# Substitutions in a nanobody designed against Autophagy-related protein 8B

Target, Autophagy-related protein 8B (Embryophyta): MAKSSFKLDHTLERRQAEANRIREKYSDRIPVIVEKAERSDIPDIDKKKYLVPADLTVGQFVYVVRKRIKLSPEKAIFIFVKNTLPPTAALMSAIYEENKDEDGFLYMTYSGENTFGLL

Starting nanobody, numbered sequentially along the chain: QVQLQESGGGLVQAGGSLRLSCAASGRISNIASMGWYRQAPGKERELVATITSDGIIKYADSVRGRFTIARDNAKNTVYLQMNSLNPEDTAVYYCNADRLDSVGIALDDYWGQGTQVTVSS

Predicted complex (target, then binder):
């Protein structure tokens, strides 16, 4: 079982306070935590916390993450929300409203493999 | 990698004034906003005032008309002029700065150590 390192490093109260601060100060942005899936050989990401424009699509955000980890052009990247691949044409705001954590952040996990469960 | 240095706190009588300062140093490029938050004993940290690099200002309703925030972009310093202080303003005041990466999405936030403001009746 992989736990979010952001959740391990910060209490629920502090995570809630931070998400609330972001939403209040940057009302057109959504607070997103991006972390690497356990056991993936894809490069690590250097920053976990993102202020994502509400009108950005999932596909556009995947591109941002791809560039940040400097992934080789021939390698695939998959970004999951609650172990499911969100539609690339969906707005990040829609994904947020349906999947936000109790702390107010949207958690996304990236991997080089498109695997579900025991694949 | 951004350091925030607060000054100007202290003890003041009700009806008095204080001016807080917060200077940012270190990797200070791309600071998107600076501001002040406060925390009274037993309460959650709350917004007091923020100012963005392009000059957008927000105040908590409880301080509007009494407090004024100003930013000196050349010195990366933010000021909070606090007038007509009352005992309910007693709190530790924290400076905050948000820095964004070059594409404007990844967030680093920084907080000062806090400066005590005590308003006696």
């Amino acid at each position: 079982m992989a736990k979010s390192s952001f959740k391990l490093d910060h209490t629920l109260e502090r995570r809630q306070a931070e998400a609330n601060r972001i939403r209040e100060k940057y009302s057109d942005r959504i607070p997103v935590i991006v972390e690497k899936a356990e056991r993936s050989d894809i490069p690590d990401i250097d920053k976990k916390k993102y202020l994502v424009p509400a009108d950005l699509t999932v596909g556009q955000f995947v591109y941002v993450v791809r560039k940040r980890i400097k992934l080789s052009p021939e390698k695939a990247i998959f970004i999951f929300v609650k172990n499911t691949l969100p539609p690339t044409a969906a707005l990040m705001s829609a994904i947020y409203e349906e999947n936000k954590d109790e702390d107010g952040f949207l958690y996304m996990t990236y991997s080089g493999e498109n695997t579900f469960g025991l694949l | 990698q951004v350091q925030l240095q607060e000054s100007g706190g202290g003890l003041v009588q009700a009806g008095g004034s204080l001016r807080l300062s917060c200077a940012a140093s270190g990797r200070i490029s791309n600071i998107a906003s600076m501001g002040w938050y406060r925390q009274a004993p037993g309460k959650e940290r709350e917004l007091v005032a923020t100012i963005t690099s392009d000059g957008i200002i927000k105040y908590a309703d409880s301080v509007r008309g009494r407090f004024t925030i100003a930013r000196d972009n050349a010195k990366n310093t933010v000021y909070l002029q606090m007038n007509s202080l009352n005992p309910e303003d007693t709190a530790v005041y924290y400076c905050n700065a948000d820095r964004l990466d070059s594409v404007g999405i990844a967030l680093d936030d920084y907080w000062g150590q806090g400066t005590q403001v005590t308003v006696s009746s």

All structures and effects on binding described here come from computation, not experiment.

## p.Ser33Trp + p.Asp108Gln

In the starting binder, CDR1 Ser33 hydrogen-bonds to target Lys25 and Tyr26, and CDR3 Asp108 forms a salt bridge with target Lys47. Here the substitutions lower predicted binding. The mutant cannot be placed reliably; crowding by the indole or loss of the charge pair may be responsible.

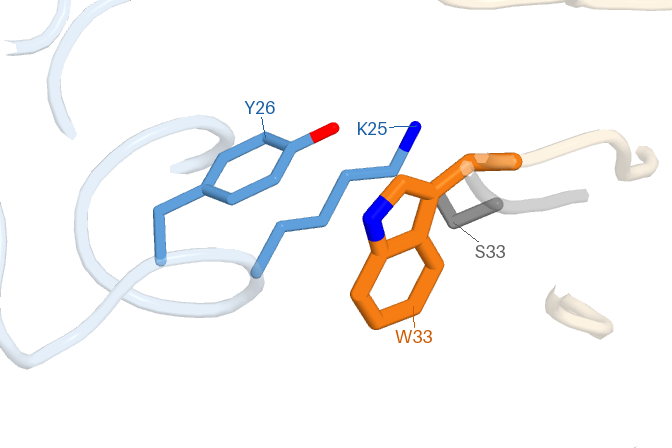
Binder p.Ser33Trp beside target Lys25 and Tyr26, with the old side chain gray, the new one orange and target residues blue. Here and below, any dashes link polar atoms that lie close in one sampled model; a bond that most other predictions lack is treated as absent in the text.

## p.Asn96Gln + p.Leu100Asn

In CDR3, Asn96 hydrogen-bonds to target Lys25, and Leu100 rests against target Leu51. Owing to these substitutions, the modelled complex weakens. Its geometry is uncertain, but a polar amide is probably a poor partner for the target's leucine.

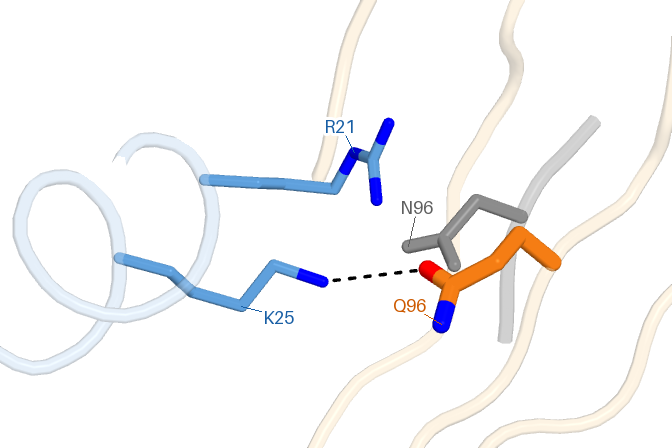
Binder p.Asn96Gln with target Arg21 and Lys25.

## p.Ala32Met + p.Asp98Leu

CDR1 Ala32 grazes target Tyr26, while CDR3 Asp98 hydrogen-bonds to that tyrosine and pairs with target Arg21 and Lys25. Following the substitutions, the complex shows impaired predicted binding. No dependable pose emerges, though leucine presumably leaves the basic residues short of a countercharge.

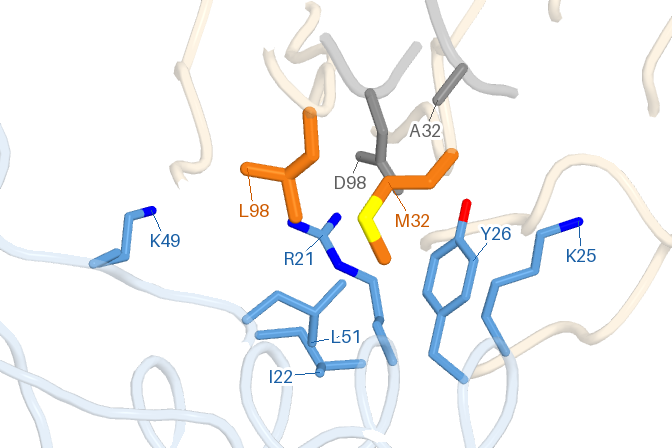
Binder p.Asp98Leu and p.Ala32Met near target Arg21, Lys25 and Tyr26.

## p.Asp98Ser + p.Ile105Met

Binder Asp98 bridges target Arg21 and Lys25; CDR3 Ile105 contacts target Tyr50 and Val64 and bonds to the Leu51 backbone. This mutant is of interest because it is predicted to impair binding. Without a trustworthy structure, the missing charge and the more flexible methionine both remain possible causes.

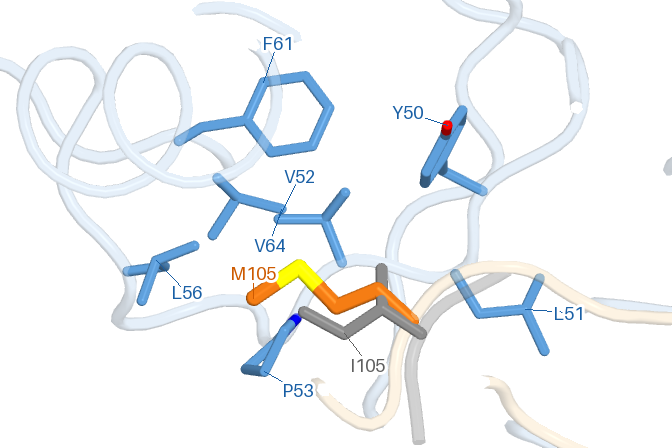
Binder p.Ile105Met among target Tyr50, Leu51, Pro53, Phe61 and Val64.

## p.Val103Ala + p.Ile105Val

CDR3 Val103 has no persistent target contact, whereas Ile105 touches target Tyr50 and Val64. Here shortening both keeps predicted binding about steady, and the starting design remains the current lead. Binder Val105 loses target Val64 but retains Tyr50 and the Leu51 backbone bond, and Ala103 stays free. Binder Arg99 no longer approaches the like-charged target Lys47, perhaps offsetting the lost packing.

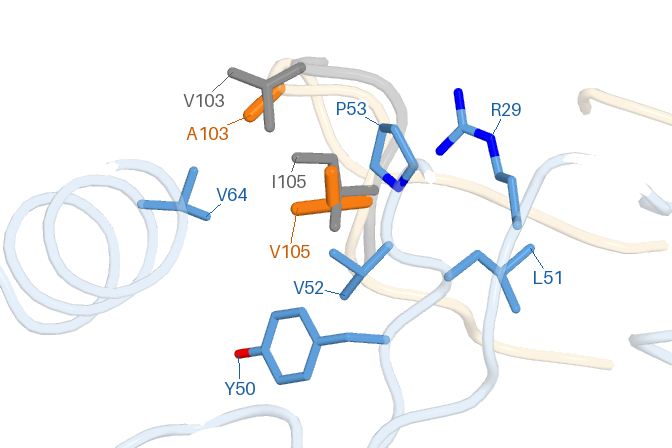
Binder p.Ile105Val and p.Val103Ala with target Arg29, Tyr50, Leu51 and Val64.

## p.Asn96Ser + p.Asp98Val

Binder Asn96 and Asp98 both engage target Lys25, and the aspartate also holds target Arg21 and Tyr26. Owing to their replacement, the complex is predicted to weaken greatly. Its arrangement is unresolved, but a shorter serine and a nonpolar valine would plausibly dismantle this polar network.

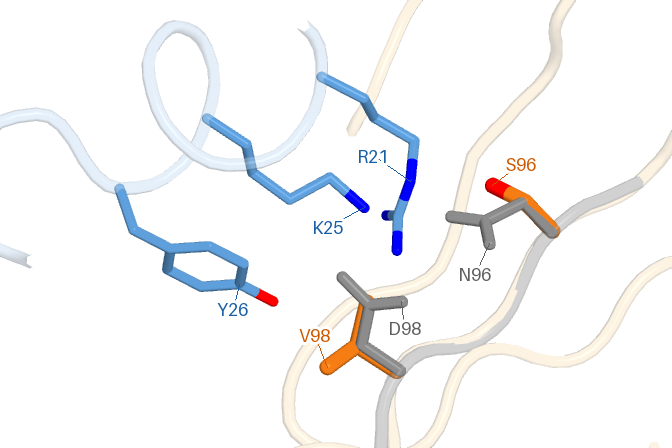
Binder p.Asp98Val and p.Asn96Ser, overlaid on the earlier pose, with target Arg21, Lys25 and Tyr26.

## p.Ile105Pro + p.Ala106Phe + p.Leu107Ile

CDR3 Ile105 and Leu107 make backbone hydrogen bonds with target Leu51 and Lys49, respectively; between them, Ala106 lies against target Lys47 and Tyr50. Following the substitutions, computed binding is impaired. The pose is uncertain, but proline lacks an amide hydrogen and may disrupt pairing with the target strand.

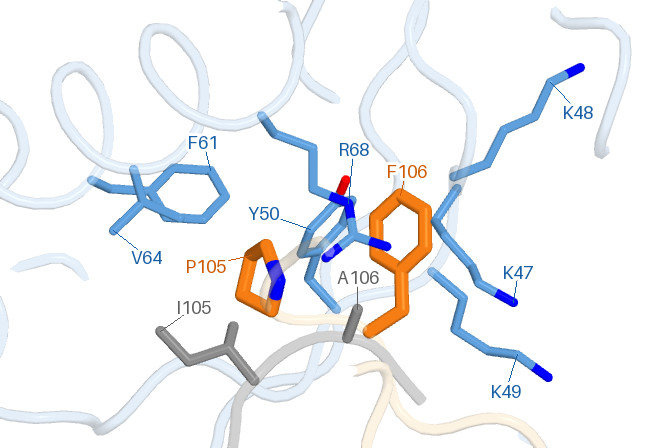
Binder p.Ala106Phe and p.Ile105Pro, overlaid on the earlier pose, near target Lys47, Tyr50 and Val64.

## p.Ile105Leu + p.Leu107Phe

Binder Ile105 contacts target Tyr50 and Val64, and binder Leu107 sits among target Ile22, Lys49 and Leu51. The pair merits attention because it greatly improves predicted binding, making this mutant the current lead.

Both backbone bonds persist. Binder Leu105 now meets target Val52 and Pro53, binder Phe107 adds target Tyr26 and Tyr50, and framework Tyr37 gains a hydrogen bond to target Arg21. Better hydrophobic filling along the strand is a likely reason, although neither substitution can be credited alone.

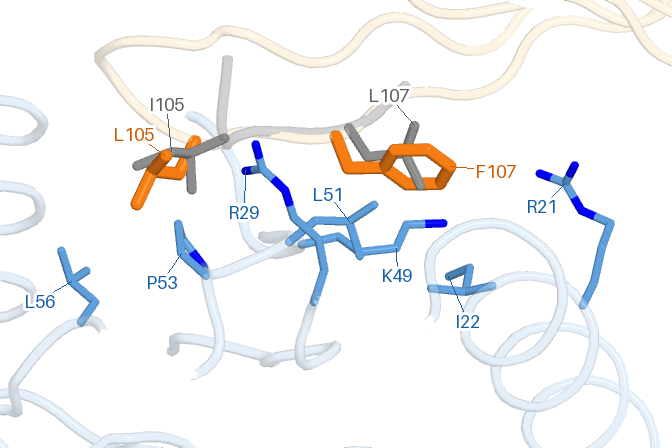
Binder p.Leu107Phe and p.Ile105Leu with target Ile22, Lys49, Leu51 and Pro53.

## p.Asn96Lys + p.Leu105Ala + p.Asp108Glu

Binder Asn96 bonds to target Lys25, Leu105 covers target Val52 and Pro53, and Asp108 pairs with target Lys47. Here the substitutions sharply lower predicted binding. No reliable placement results; the new lysine may repel target Lys25, and alanine may leave hydrophobic surface uncovered.

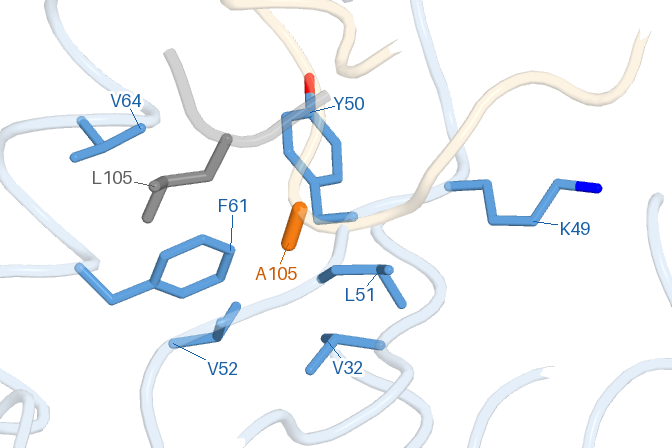
Binder p.Leu105Ala, overlaid on the earlier pose, with target Tyr50, Leu51, Val52 and Val64.

## p.Asp108Val + p.Asp109Leu

CDR3 Asp108 and Asp109 form salt bridges with target Lys47 and Arg21, respectively, though Asp109 also lies near the acidic target Glu18. Owing to the substitutions, the modelled complex weakens markedly. The new contacts are unclear, but losing both charge pairs is a plausible cause.

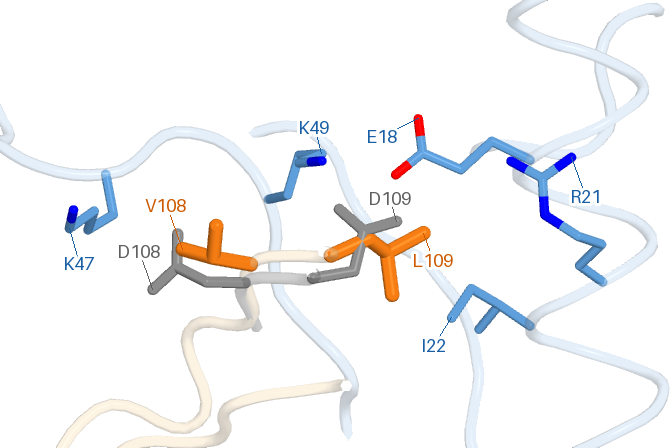
Binder p.Asp109Leu and p.Asp108Val with target Glu18, Arg21, Lys47 and Lys49.

## p.Asp98Gln + p.Gly104Asn

Binder Asp98 engages target Arg21, Lys25 and Tyr26, while CDR3 Gly104 skims target Tyr50, Val64 and Arg68. Following the substitutions, predicted binding is severely impaired, with no well-defined pose. Glutamine cannot form salt bridges, and a side chain at binder position 104 may crowd the loop.

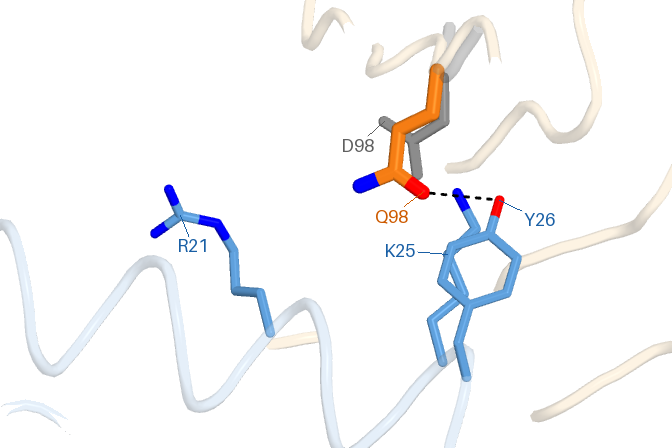
Binder p.Asp98Gln with target Arg21, Lys25 and Tyr26.

## p.Ala32Ile + p.Val103Ser + p.Asp109Tyr

Binder Ala32 and Val103 only brush target Tyr26 and Val64, respectively; binder Asp109 pairs with target Arg21 close to Glu18. This combination is notable because it improves predicted binding, and it becomes the current lead.

Binder Ile32 presses against target Tyr26, while Ser103 just reaches target Arg68. Binder Tyr109 lies across target Glu18, Ile22 and Lys49, and framework Trp111 gains a hydrogen bond to that glutamate. Added packing and relief of repulsion probably outweigh the losses, which include the bond from binder Tyr37 to target Arg21.

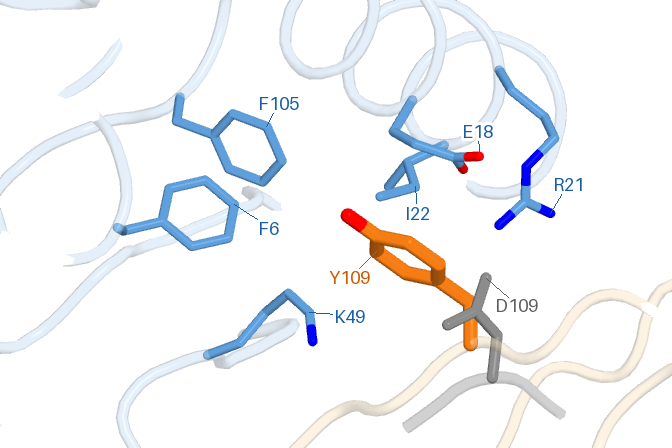
Binder p.Asp109Tyr with target Glu18, Arg21, Ile22 and Lys49.

## p.Leu105Gly + p.Asp108Lys

In the current lead, Leu105 contacts target Val52, Pro53 and Val64, and Asp108 pairs with target Lys49. Here the substitutions greatly lower computed binding. The mutant has no credible pose; glycine likely forfeits the hydrophobic anchor, while lysine would face a like charge.

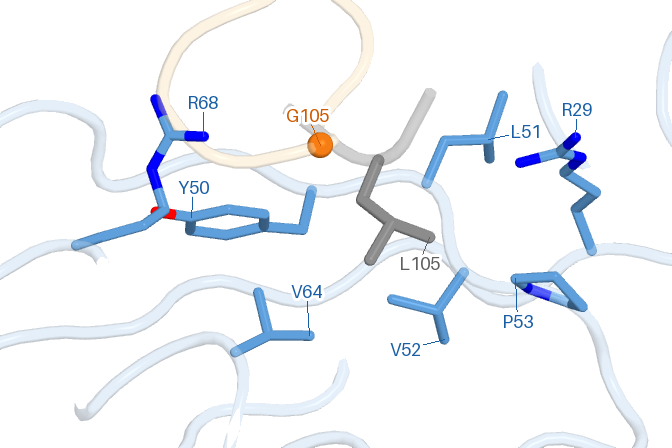
Binder p.Leu105Gly, overlaid on the earlier pose, with target Leu51, Val52, Pro53 and Val64.

## p.Ser33Gln + p.Asp108Tyr

Binder Ser33 hydrogen-bonds to target Lys25 and Tyr26, and Asp108 offsets the charge of target Lys49. Owing to the substitutions, the complex is expected to weaken substantially.

Binder Gln33 keeps the bond to target Lys25 but merely leans on Tyr26. Binder Tyr108 touches target Lys47 and hydrogen-bonds to target Arg68. These contacts apparently fail to replace the lost salt bridge and hydrogen bond, though they do not readily explain so large a decline.

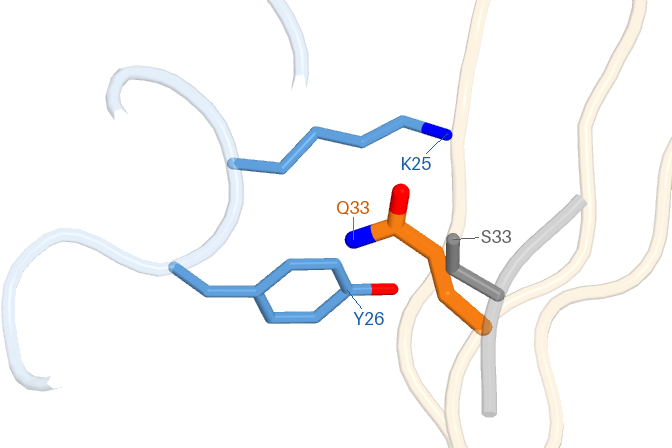
Binder p.Ser33Gln with target Lys25 and Tyr26.

## p.Lys58Ile + p.Phe107Leu

CDR2 Lys58 has no stable contact in the current lead, and Phe107 touches target Ile22, Tyr26 and Lys49 through Leu51. Following the substitutions, the complex shows improved predicted binding, and both are carried forward.

Binder Ile58 settles against target Glu24 and Lys25, CDR2 Thr52 also reaches that lysine, and framework Glu44 gains a salt bridge to target Arg14. The restored Leu107 gives up target Tyr26 and Tyr50 but keeps its backbone bond. Broader coverage of the target helix may explain the gain, and phenylalanine appears dispensable in this setting.

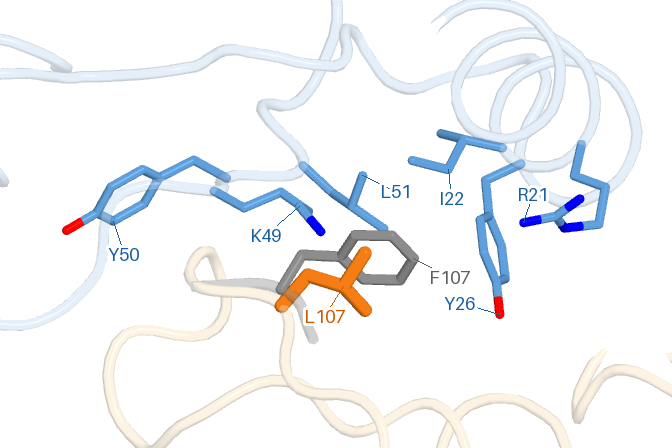
Binder p.Phe107Leu with target Ile22, Tyr26, Lys49, Tyr50 and Leu51.

## p.Ile32Ala + p.Leu100Tyr + p.Leu107Pro

Binder Ile32 touches target Tyr26, Leu100 touches target Leu51, and Leu107 sits among target Ile22, Lys49 and Leu51. The mutant deserves note because it strongly impairs predicted binding.

Binder Ala32 and Tyr100 retain their partners, the tyrosine adding target Arg29. Binder Pro107, however, loses target Ile22 and the backbone bond to Lys49, making it the likeliest cause, although its effect is not isolated.

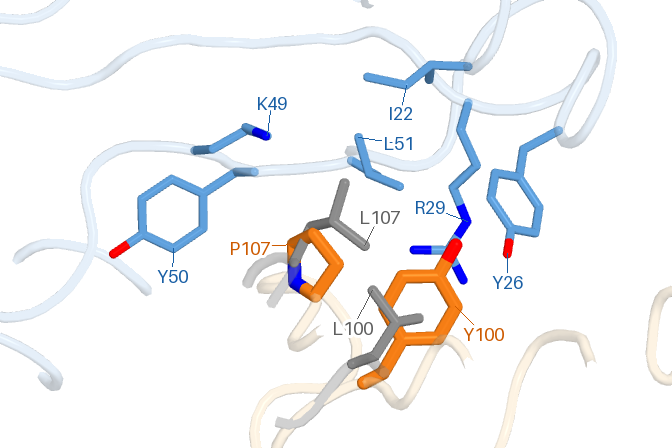
Binder p.Leu107Pro and p.Leu100Tyr with target Ile22, Arg29, Lys49 and Leu51.

## p.Ile58Lys + p.Tyr109Asp

Binder Ile58 rests on target Glu24 and Lys25; binder Tyr109 hydrogen-bonds to target Glu18 and contacts Lys49. Here restoring the starting residues sharply lowers predicted binding.

Binder Lys58 scarcely reaches target Glu24, and Asp109 pairs with target Lys49 but again approaches Glu18. The framework's salt bridge to target Arg14 also disappears. Lost packing and renewed repulsion probably combine.

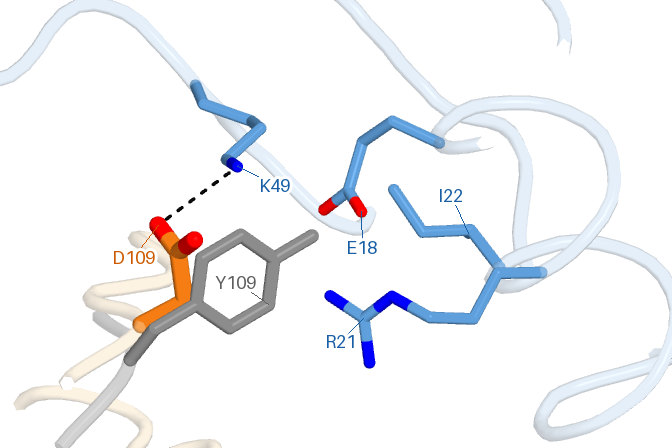
Binder p.Tyr109Asp with target Glu18, Arg21, Ile22 and Lys49.

## Final design: p.Ala32Ile + p.Lys58Ile + p.Val103Ser + p.Ile105Leu + p.Asp109Tyr

The best design is the lead obtained with p.Lys58Ile + p.Phe107Leu. Its interface is modelled with confidence, and its predicted binding far exceeds that of the start.

Final sequence: QVQLQESGGGLVQAGGSLRLSCAASGRISNIISMGWYRQAPGKERELVATITSDGIIIYADSVRGRFTIARDNAKNTVYLQMNSLNPEDTAVYYCNADRLDSSGLALDYYWGQGTQVTVSS

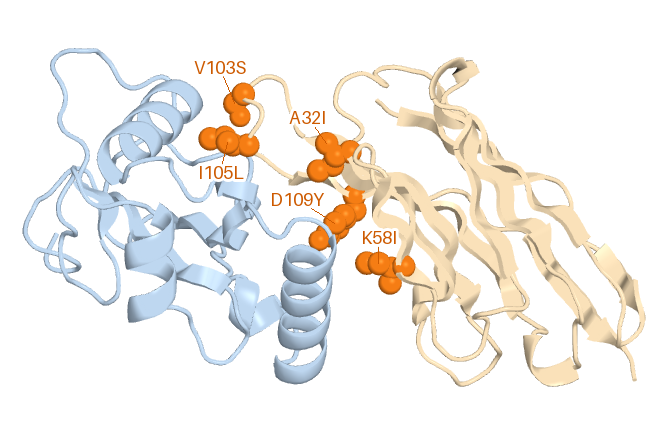
The final complex, with the target pale blue, the binder pale orange and side chains that differ from the start as orange spheres.

## What the predictions favor

Because every mutant combines substitutions, individual preferences are inferences. The predictions favor a CDR3 whose positions 105 and 107 pair with the backbone of target Leu51 and Lys49 and carry sizeable hydrophobic side chains. Binder Leu105 covers target Pro53, Phe61 and Val64, and leucine or phenylalanine at 107 reaches target Ile22.

Acidic residues are favored where they meet the target's basic ones: binder Asp98 at target Lys25, and binder Asp108 at target Lys47 or Lys49. Beside target Glu18, tyrosine appears preferable to aspartate at binder position 109. Around target Glu24 to Tyr26, the favored binder has isoleucines at 32 and 58 and keeps the small polar Ser33 and Asn96.

The predictions argue against proline at binder positions 105 and 107, against trimming 105 to alanine or glycine, and against removing the negative charge at 98 or 108.